# Side-chain choices in a minibinder for a Marivita DUF6455 protein

The target is a DUF6455 domain-containing protein from Marivita.

Target sequence: MGGVVSEFLDSMRRDFDARMSAHEGMLAHLGLYLTEHDSPFLISELKETFRACGACRCPKSCLDWQSGSEEGPPPWCHKRHTFLSLIDACNALADARISTTGSV

Starting binder: SKGIYARLFDAIRPIADRVERGELSLDDARKEIDRVVETLVREERRAIERIESRSIRRYGLTILDFAAEQMERDVDELEAVEAQ

The predicted pose of the binder on its target:
């Protein structure tokens, strides 16, 4: 009887920590240093990557991928398009920094 | 270092223990948990809002929002388990 709630809480905490570690590692793996970008444009994409990793069932496999030499997000990641979208958004910001506003 | 999600769990653990021991009703425990979570999230939001760097502030607020959303789902799940 005792310890069921404690075990449940410990499991949820471990799962969250693993998923957040995988997310942080993936951003580094992709070369995304988002604290250096002051853009609301990135907030929507960033939130979607957090949601994707928060629902991830395989954060350990993702961490293993990150320690290898393969570039980009893992091919099995159900939400890999979300990370690709964030990369595209960061690239668009880099282009915009050297261009005058001209697109609508 | 200990993030806001871990701090939230540390704060709700003694309340959950009282429910398990029969010292607190599920309804009363939920009210206490909601108050503690709201207080800690509000305090953390204030601390983040004082950060000078706008980009770091926005990133921190995004993490806080996500952690608070996840805590709500986890508390709902815990409540459902305790109700059985």

All structures and binding effects described here are computed predictions, not measurements.

## 1. Glu20→Asn and Arg54→Phe

With Glu20→Asn and Arg54→Phe, the binder comes out behind the starting baseline in the prediction. In the baseline, Glu20 on helix 1 hydrogen-bonds to the backbone of target Gly3 and Val4, while Arg54 on helix 3 forms a salt bridge with target Asp38. Shortening the first or removing the charge of the second could be costly, but the variant cannot be placed reliably on the target.

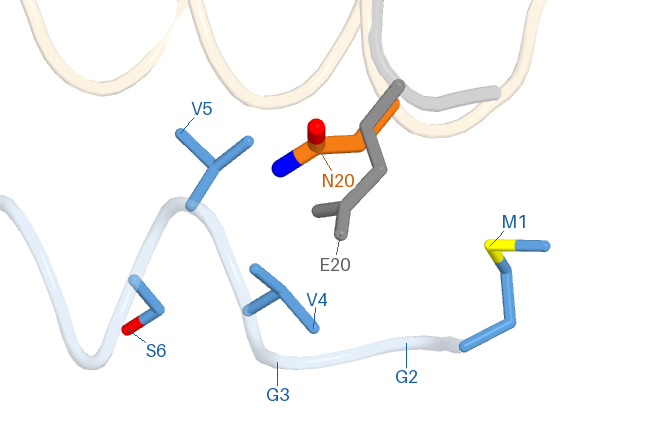
Binder Glu20→Asn overlaid on the earlier pose, with the old side chain gray, the new one orange and target Met1 through Ser6 blue. In every panel, a dashed line is a polar contact in that particular model; the discussion ignores those that don't recur across predictions.

## 2. Leu78→Ile

Leu78→Ile, on binder helix 3, is expected to hurt. The leucine rests against target Phe8. Isoleucine is the same size but branches closer to the backbone; with no dependable model of the complex, the contacts cannot explain the loss.

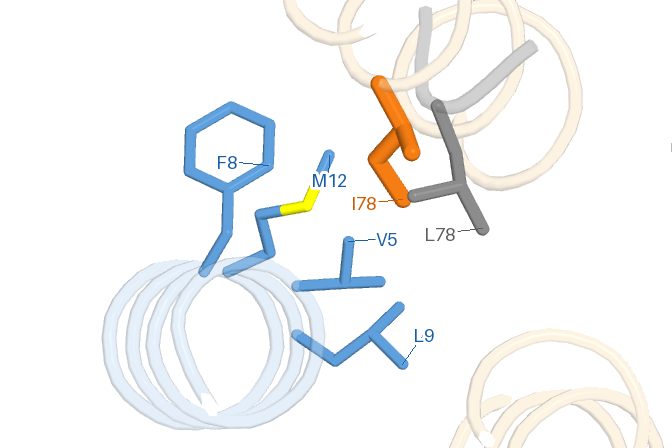
Binder Leu78→Ile with target Val5, Phe8, Leu9 and Met12.

## 3. Ala6→Arg

Predicted affinity decreases with Ala6→Arg on binder helix 1. The alanine only grazes target Arg13, so an arginine here may bring positive charges together. Repulsion is just an inference, since the variant's binding geometry is uncertain.

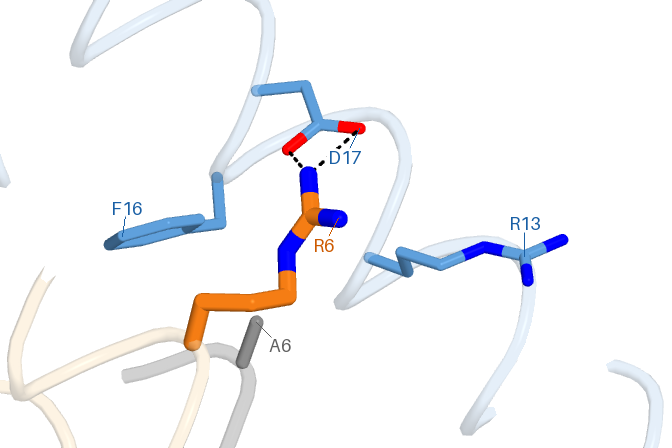
Binder Ala6→Arg with target Arg13, Phe16 and Asp17.

## 4. Ile63→Tyr

Ile63→Tyr, on binder helix 3, greatly improves the modelled interface, and this variant becomes the baseline. Isoleucine reaches only target Phe50, whereas tyrosine also meets Phe16 and Met20. The larger aromatic side chain probably fills out this hydrophobic patch and shields more of it from water. Elsewhere, binder Phe66 gains contact with target Arg51 and binder Leu78 with target Leu9, although binder Glu20 loses its hydrogen bond to target Val4.

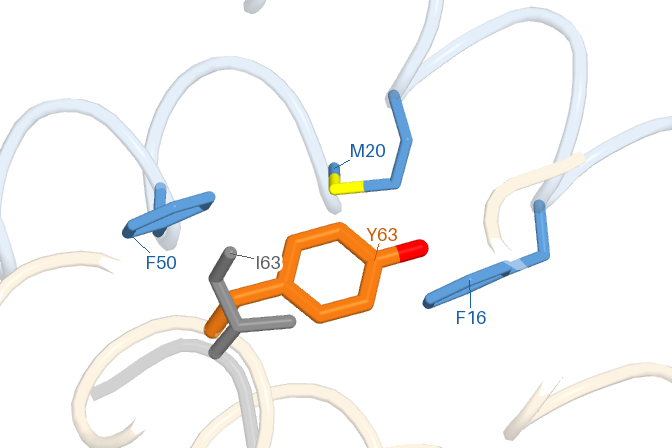
Binder Ile63→Tyr with target Phe16, Met20 and Phe50.

## 5. Ala6→Tyr and Glu20→Phe

Together, Ala6→Tyr and Glu20→Phe on binder helix 1 are expected to reduce affinity. Tyr6 keeps the contact with target Arg13 and adds a hydrogen bond to target Asp17. Phe20 stays against target Val5 and extends to Met1 and Gly2. These gains do not explain the result: added contacts need not mean a better prediction.

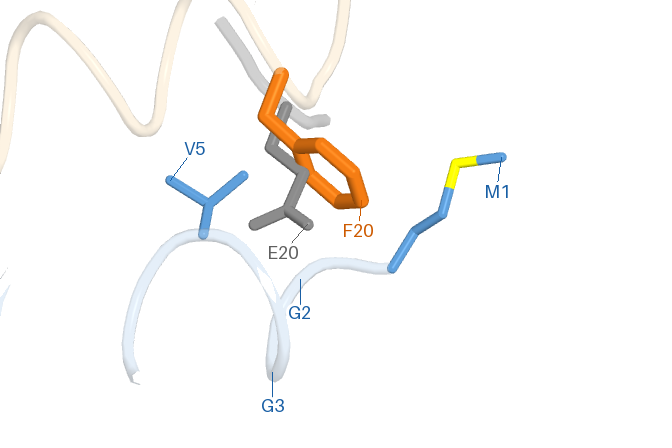
Binder Glu20→Phe with target Met1, Gly2, Gly3 and Val5.

## 6. Tyr59→Phe and Asp74→Leu

The modelled interface deteriorates sharply with Tyr59→Phe and Asp74→Leu on binder helix 3. Phe59 retains the tyrosine's contacts with target Leu34, Leu46 and Phe50, and Leu74 adds target Leu9 to the aspartate's contact with Met12. However, binder Tyr63 loses target Phe16, and binder Phe66 loses target Arg51. Both mutations remove a polar group, and either might unsettle the neighboring aromatic packing.

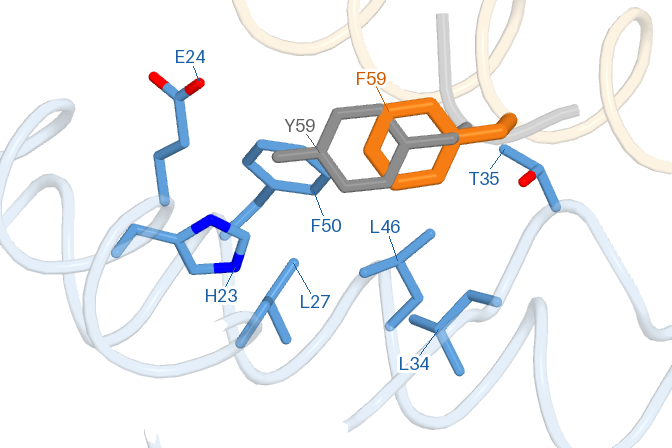
Binder Tyr59→Phe with target residues including Leu34, Leu46 and Phe50.

## 7. Tyr5→Ile and Asp10→Tyr

Combining Tyr5→Ile and Asp10→Tyr on helix 1 puts the binder far behind in the prediction. Ile5 still touches target Phe16, but Tyr10 gives up the aspartate's salt bridge to target Arg13 and finds no lasting partner. Binder Tyr63 also loses target Phe16. The missing charge pair and the missing ring at position 5 may both contribute.

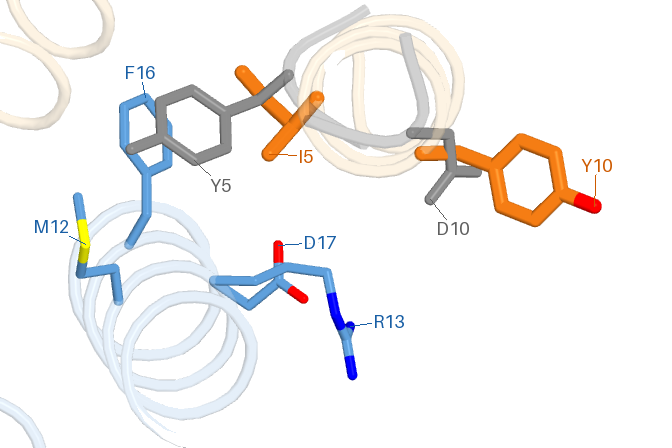
Binder Tyr5→Ile and Asp10→Tyr with target Met12, Arg13, Phe16 and Asp17.

## 8. Ser1→Tyr and Tyr59→Leu

Ser1→Tyr with Tyr59→Leu is expected to hurt considerably. Binder position 1, in the terminal loop, does not consistently touch the target with either side chain. Leu59 keeps target Leu46 and Phe50 but no longer reaches Leu34, and binder Leu78 loses target Leu9. Leucine may be too short to replace Tyr59, though the pairing prevents a firm attribution.

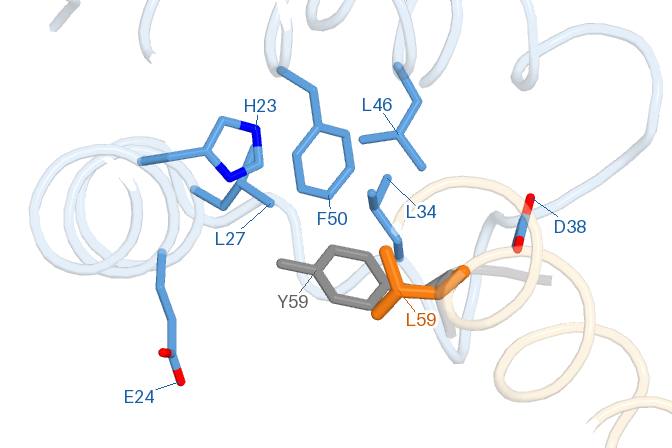
Binder Tyr59→Leu with target residues including Leu34, Leu46 and Phe50.

## 9. Ser1→His

On its own, Ser1→His decreases the binder's predicted affinity. Neither serine nor histidine makes a persistent contact with the target, so the interface offers no explanation.

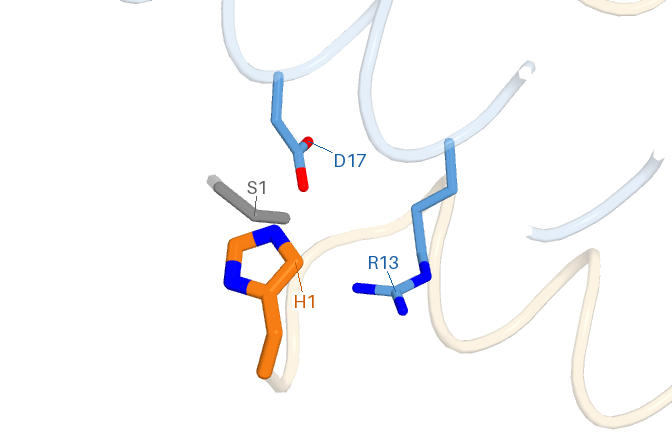
Binder Ser1→His with target Arg13 and Asp17, the old binder overlaid on the new pose.

## 10. Ala6→Glu and Phe66→Met

A large decrease in predicted affinity follows Ala6→Glu and Phe66→Met. In the baseline, binder Ala6 lies against target Arg13, while Phe66 on helix 3 nestles among target Phe16, Met20, Phe50, Arg51 and Gly54. A flexible methionine may fill that site less well than a flat ring. The variant has no trustworthy bound structure, however, and neither mutation is tested alone.

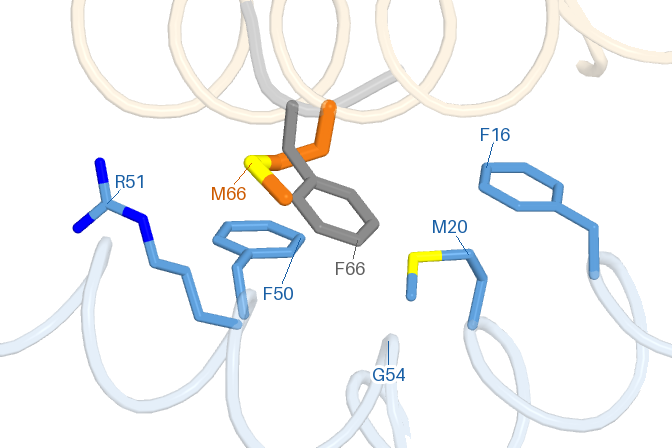
Binder Phe66→Met with target Phe16, Met20, Phe50, Arg51 and Gly54.

## 11. Arg58→Met and Thr62→Met

Arg58→Met and Thr62→Met, on binder helix 3, are expected to reduce affinity substantially. Position 58 trades a salt bridge with target Asp38 and contact with Pro40 for contact with Ile43. Met62 also reaches target Ile43 while keeping Leu46, Lys47 and Phe50. Binder Arg54 loses its own bridge to Asp38, and binder Tyr59 and Phe66 lose some packing. The added hydrophobic contact apparently cannot make up for these losses.

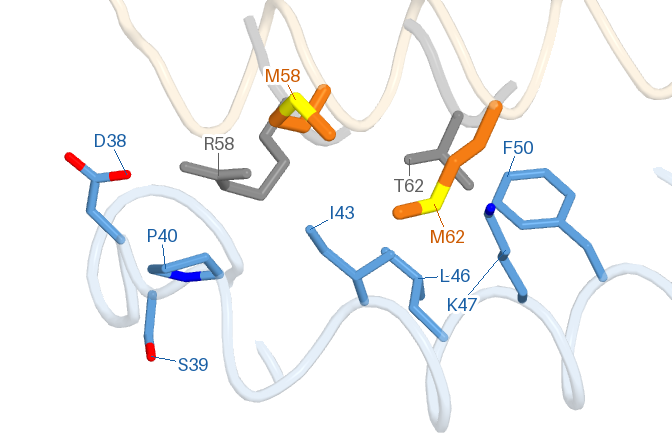
Binder Arg58→Met and Thr62→Met with target residues including Asp38, Pro40, Ile43 and Leu46.

## 12. Phe9→Leu and Glu82→Leu

The variant carrying Phe9→Leu and Glu82→Leu comes out ahead in the prediction and becomes the baseline. On binder helix 1, Phe9 touches target Leu9, Met12 and Arg13, whereas its replacement keeps only Arg13. Near the end of helix 3, Leu82 meets target Val5, as the glutamate does. A nonpolar partner plausibly suits that valine better, but either mutation could supply the gain. It comes despite binder Lys2 approaching the similarly charged target Arg13.

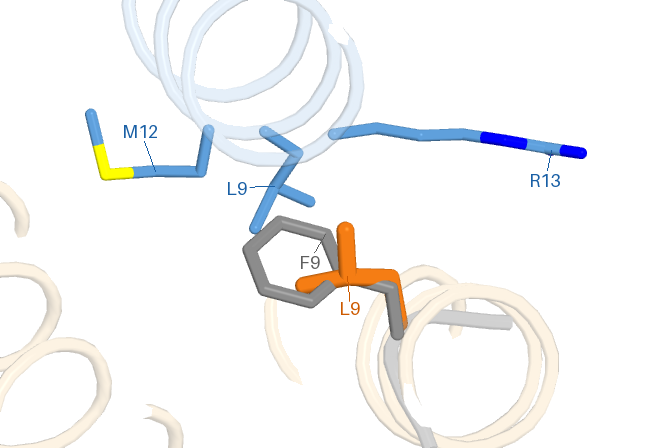
Binder Phe9→Leu with target Leu9, Met12 and Arg13.

## 13. Glu20→Asp and Leu78→Pro

With Glu20→Asp and Leu78→Pro, the modelled interface deteriorates greatly. Binder Asp20 keeps contact with target Val5 and adds hydrogen bonds to the backbone of Val5 and Ser6. Binder Pro78 retains target Phe8 but loses Leu9. Proline lacks the backbone amide hydrogen that a helix relies on, so distortion of helix 3 is a plausible, unproven cause.

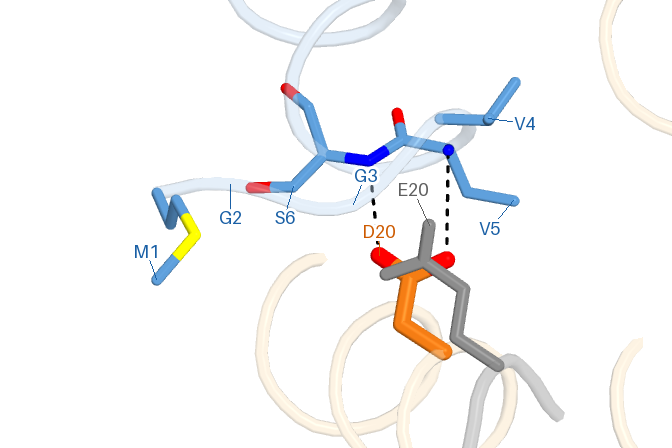
Binder Glu20→Asp with target Met1 through Ser6.

## 14. Arg58→Leu and Tyr63→Ile

Arg58→Leu with Tyr63→Ile is expected to hurt. Binder Leu58 cannot form the salt bridge to target Asp38 and only brushes Pro40 and Ile43. Binder Ile63 again reaches only target Phe50, giving up Phe16 and Met20. This agrees with variant 4, but leaves the separate cost of replacing Arg58 unknown.

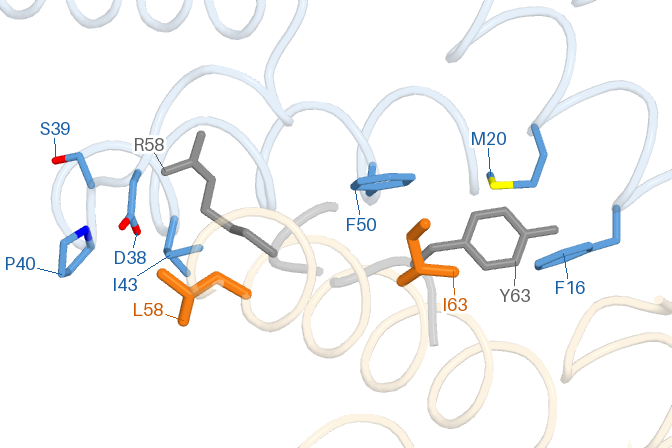
Binder Arg58→Leu and Tyr63→Ile with target residues including Phe16, Met20, Asp38 and Phe50.

## 15. Ala6→Asp

Ala6→Asp leaves predicted affinity about the same, so the baseline keeps alanine. Where that residue scarcely reaches target Arg13, aspartate forms a salt bridge, but it also sits near the negative target Asp17. Attraction and repulsion may roughly cancel.

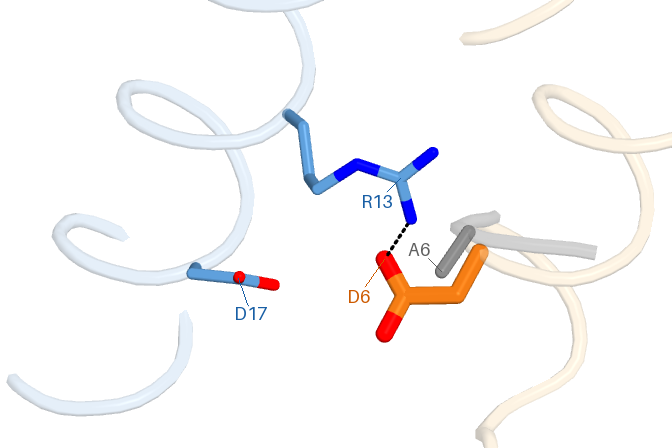
Binder Ala6→Asp with target Arg13 and Asp17.

## 16. Ala67→Val and Leu78→Ile

Ala67→Val and Leu78→Ile, on binder helix 3, are expected to enhance affinity, and both enter the baseline. Val67 touches target Phe16 more lightly than alanine does, while Ile78 adds target Met12 to Phe8 and Leu9. On helix 1, binder Arg13 and Glu20 gain hydrogen bonds to the target backbone at Ser6 and Val4, respectively, suggesting a closer overall fit. Leu78→Ile alone is unfavorable in variant 2, so the gain may depend on Val67 or on the mutations adopted in between.

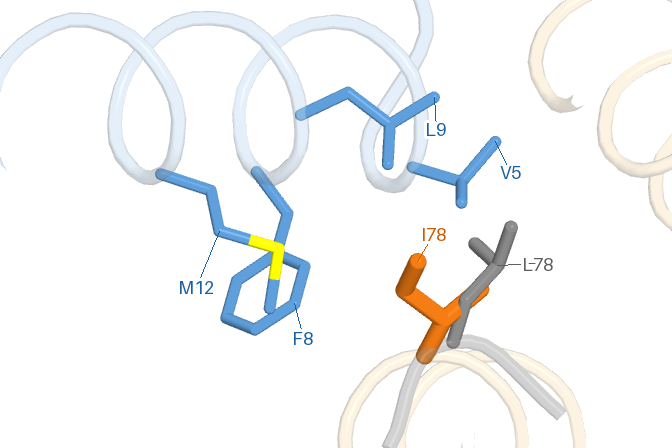
Binder Leu78→Ile with target Val5, Phe8, Leu9 and Met12.

## 17. Tyr63→Phe

Tyr63→Phe comes out about level in the prediction, and the binder keeps tyrosine. Both rings contact target Phe16, Met20 and Phe50, which suggests that the ring supplies the benefit here and the hydroxyl matters little.

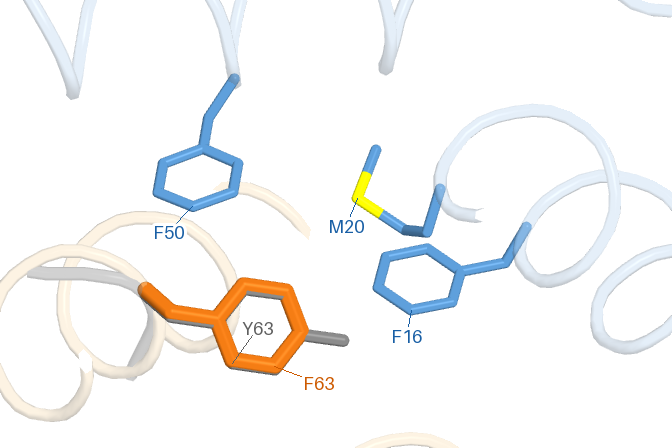
Binder Tyr63→Phe with target Phe16, Met20 and Phe50.

## What the predictions favor

Variant 16 is the best overall, far ahead of the start in the prediction. It carries Phe9→Leu, Ile63→Tyr, Ala67→Val, Leu78→Ile and Glu82→Leu.

Final binder: SKGIYARLLDAIRPIADRVERGELSLDDARKEIDRVVETLVREERRAIERIESRSIRRYGLTYLDFVAEQMERDVDEIEAVLAQ

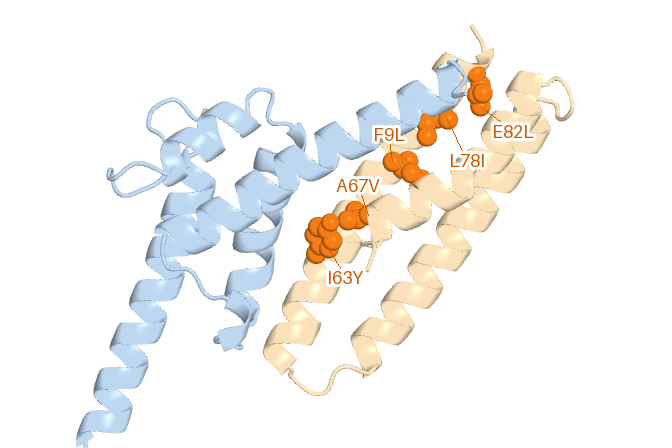
The final complex, with the target pale blue, the binder pale orange and side chains that differ from the start as orange spheres.

The clearest predicted preference is for an aromatic ring, tyrosine or phenylalanine, at binder position 63, against target Phe16, Met20 and Phe50. The predictions also favor keeping binder Tyr59 and Phe66 on either side, though that evidence comes from paired mutations. Farther along helix 3, nonpolar Ile78 and Leu82 cover the patch formed by target Val5, Phe8, Leu9 and Met12, with the choice at 78 depending on context.

Around this core, the favored model keeps polar partners: binder Arg54 and Arg58 for target Asp38, binder Arg13 for target Asp10, binder Glu69 for target Lys47 and Arg51, and binder Glu20 for the target's N-terminal backbone.

The predictions disfavor arginine at binder position 6 and histidine at position 1. Paired mutations also caution against proline at 78, removing the acid at 10, and exchanging salt bridges for hydrophobic bulk.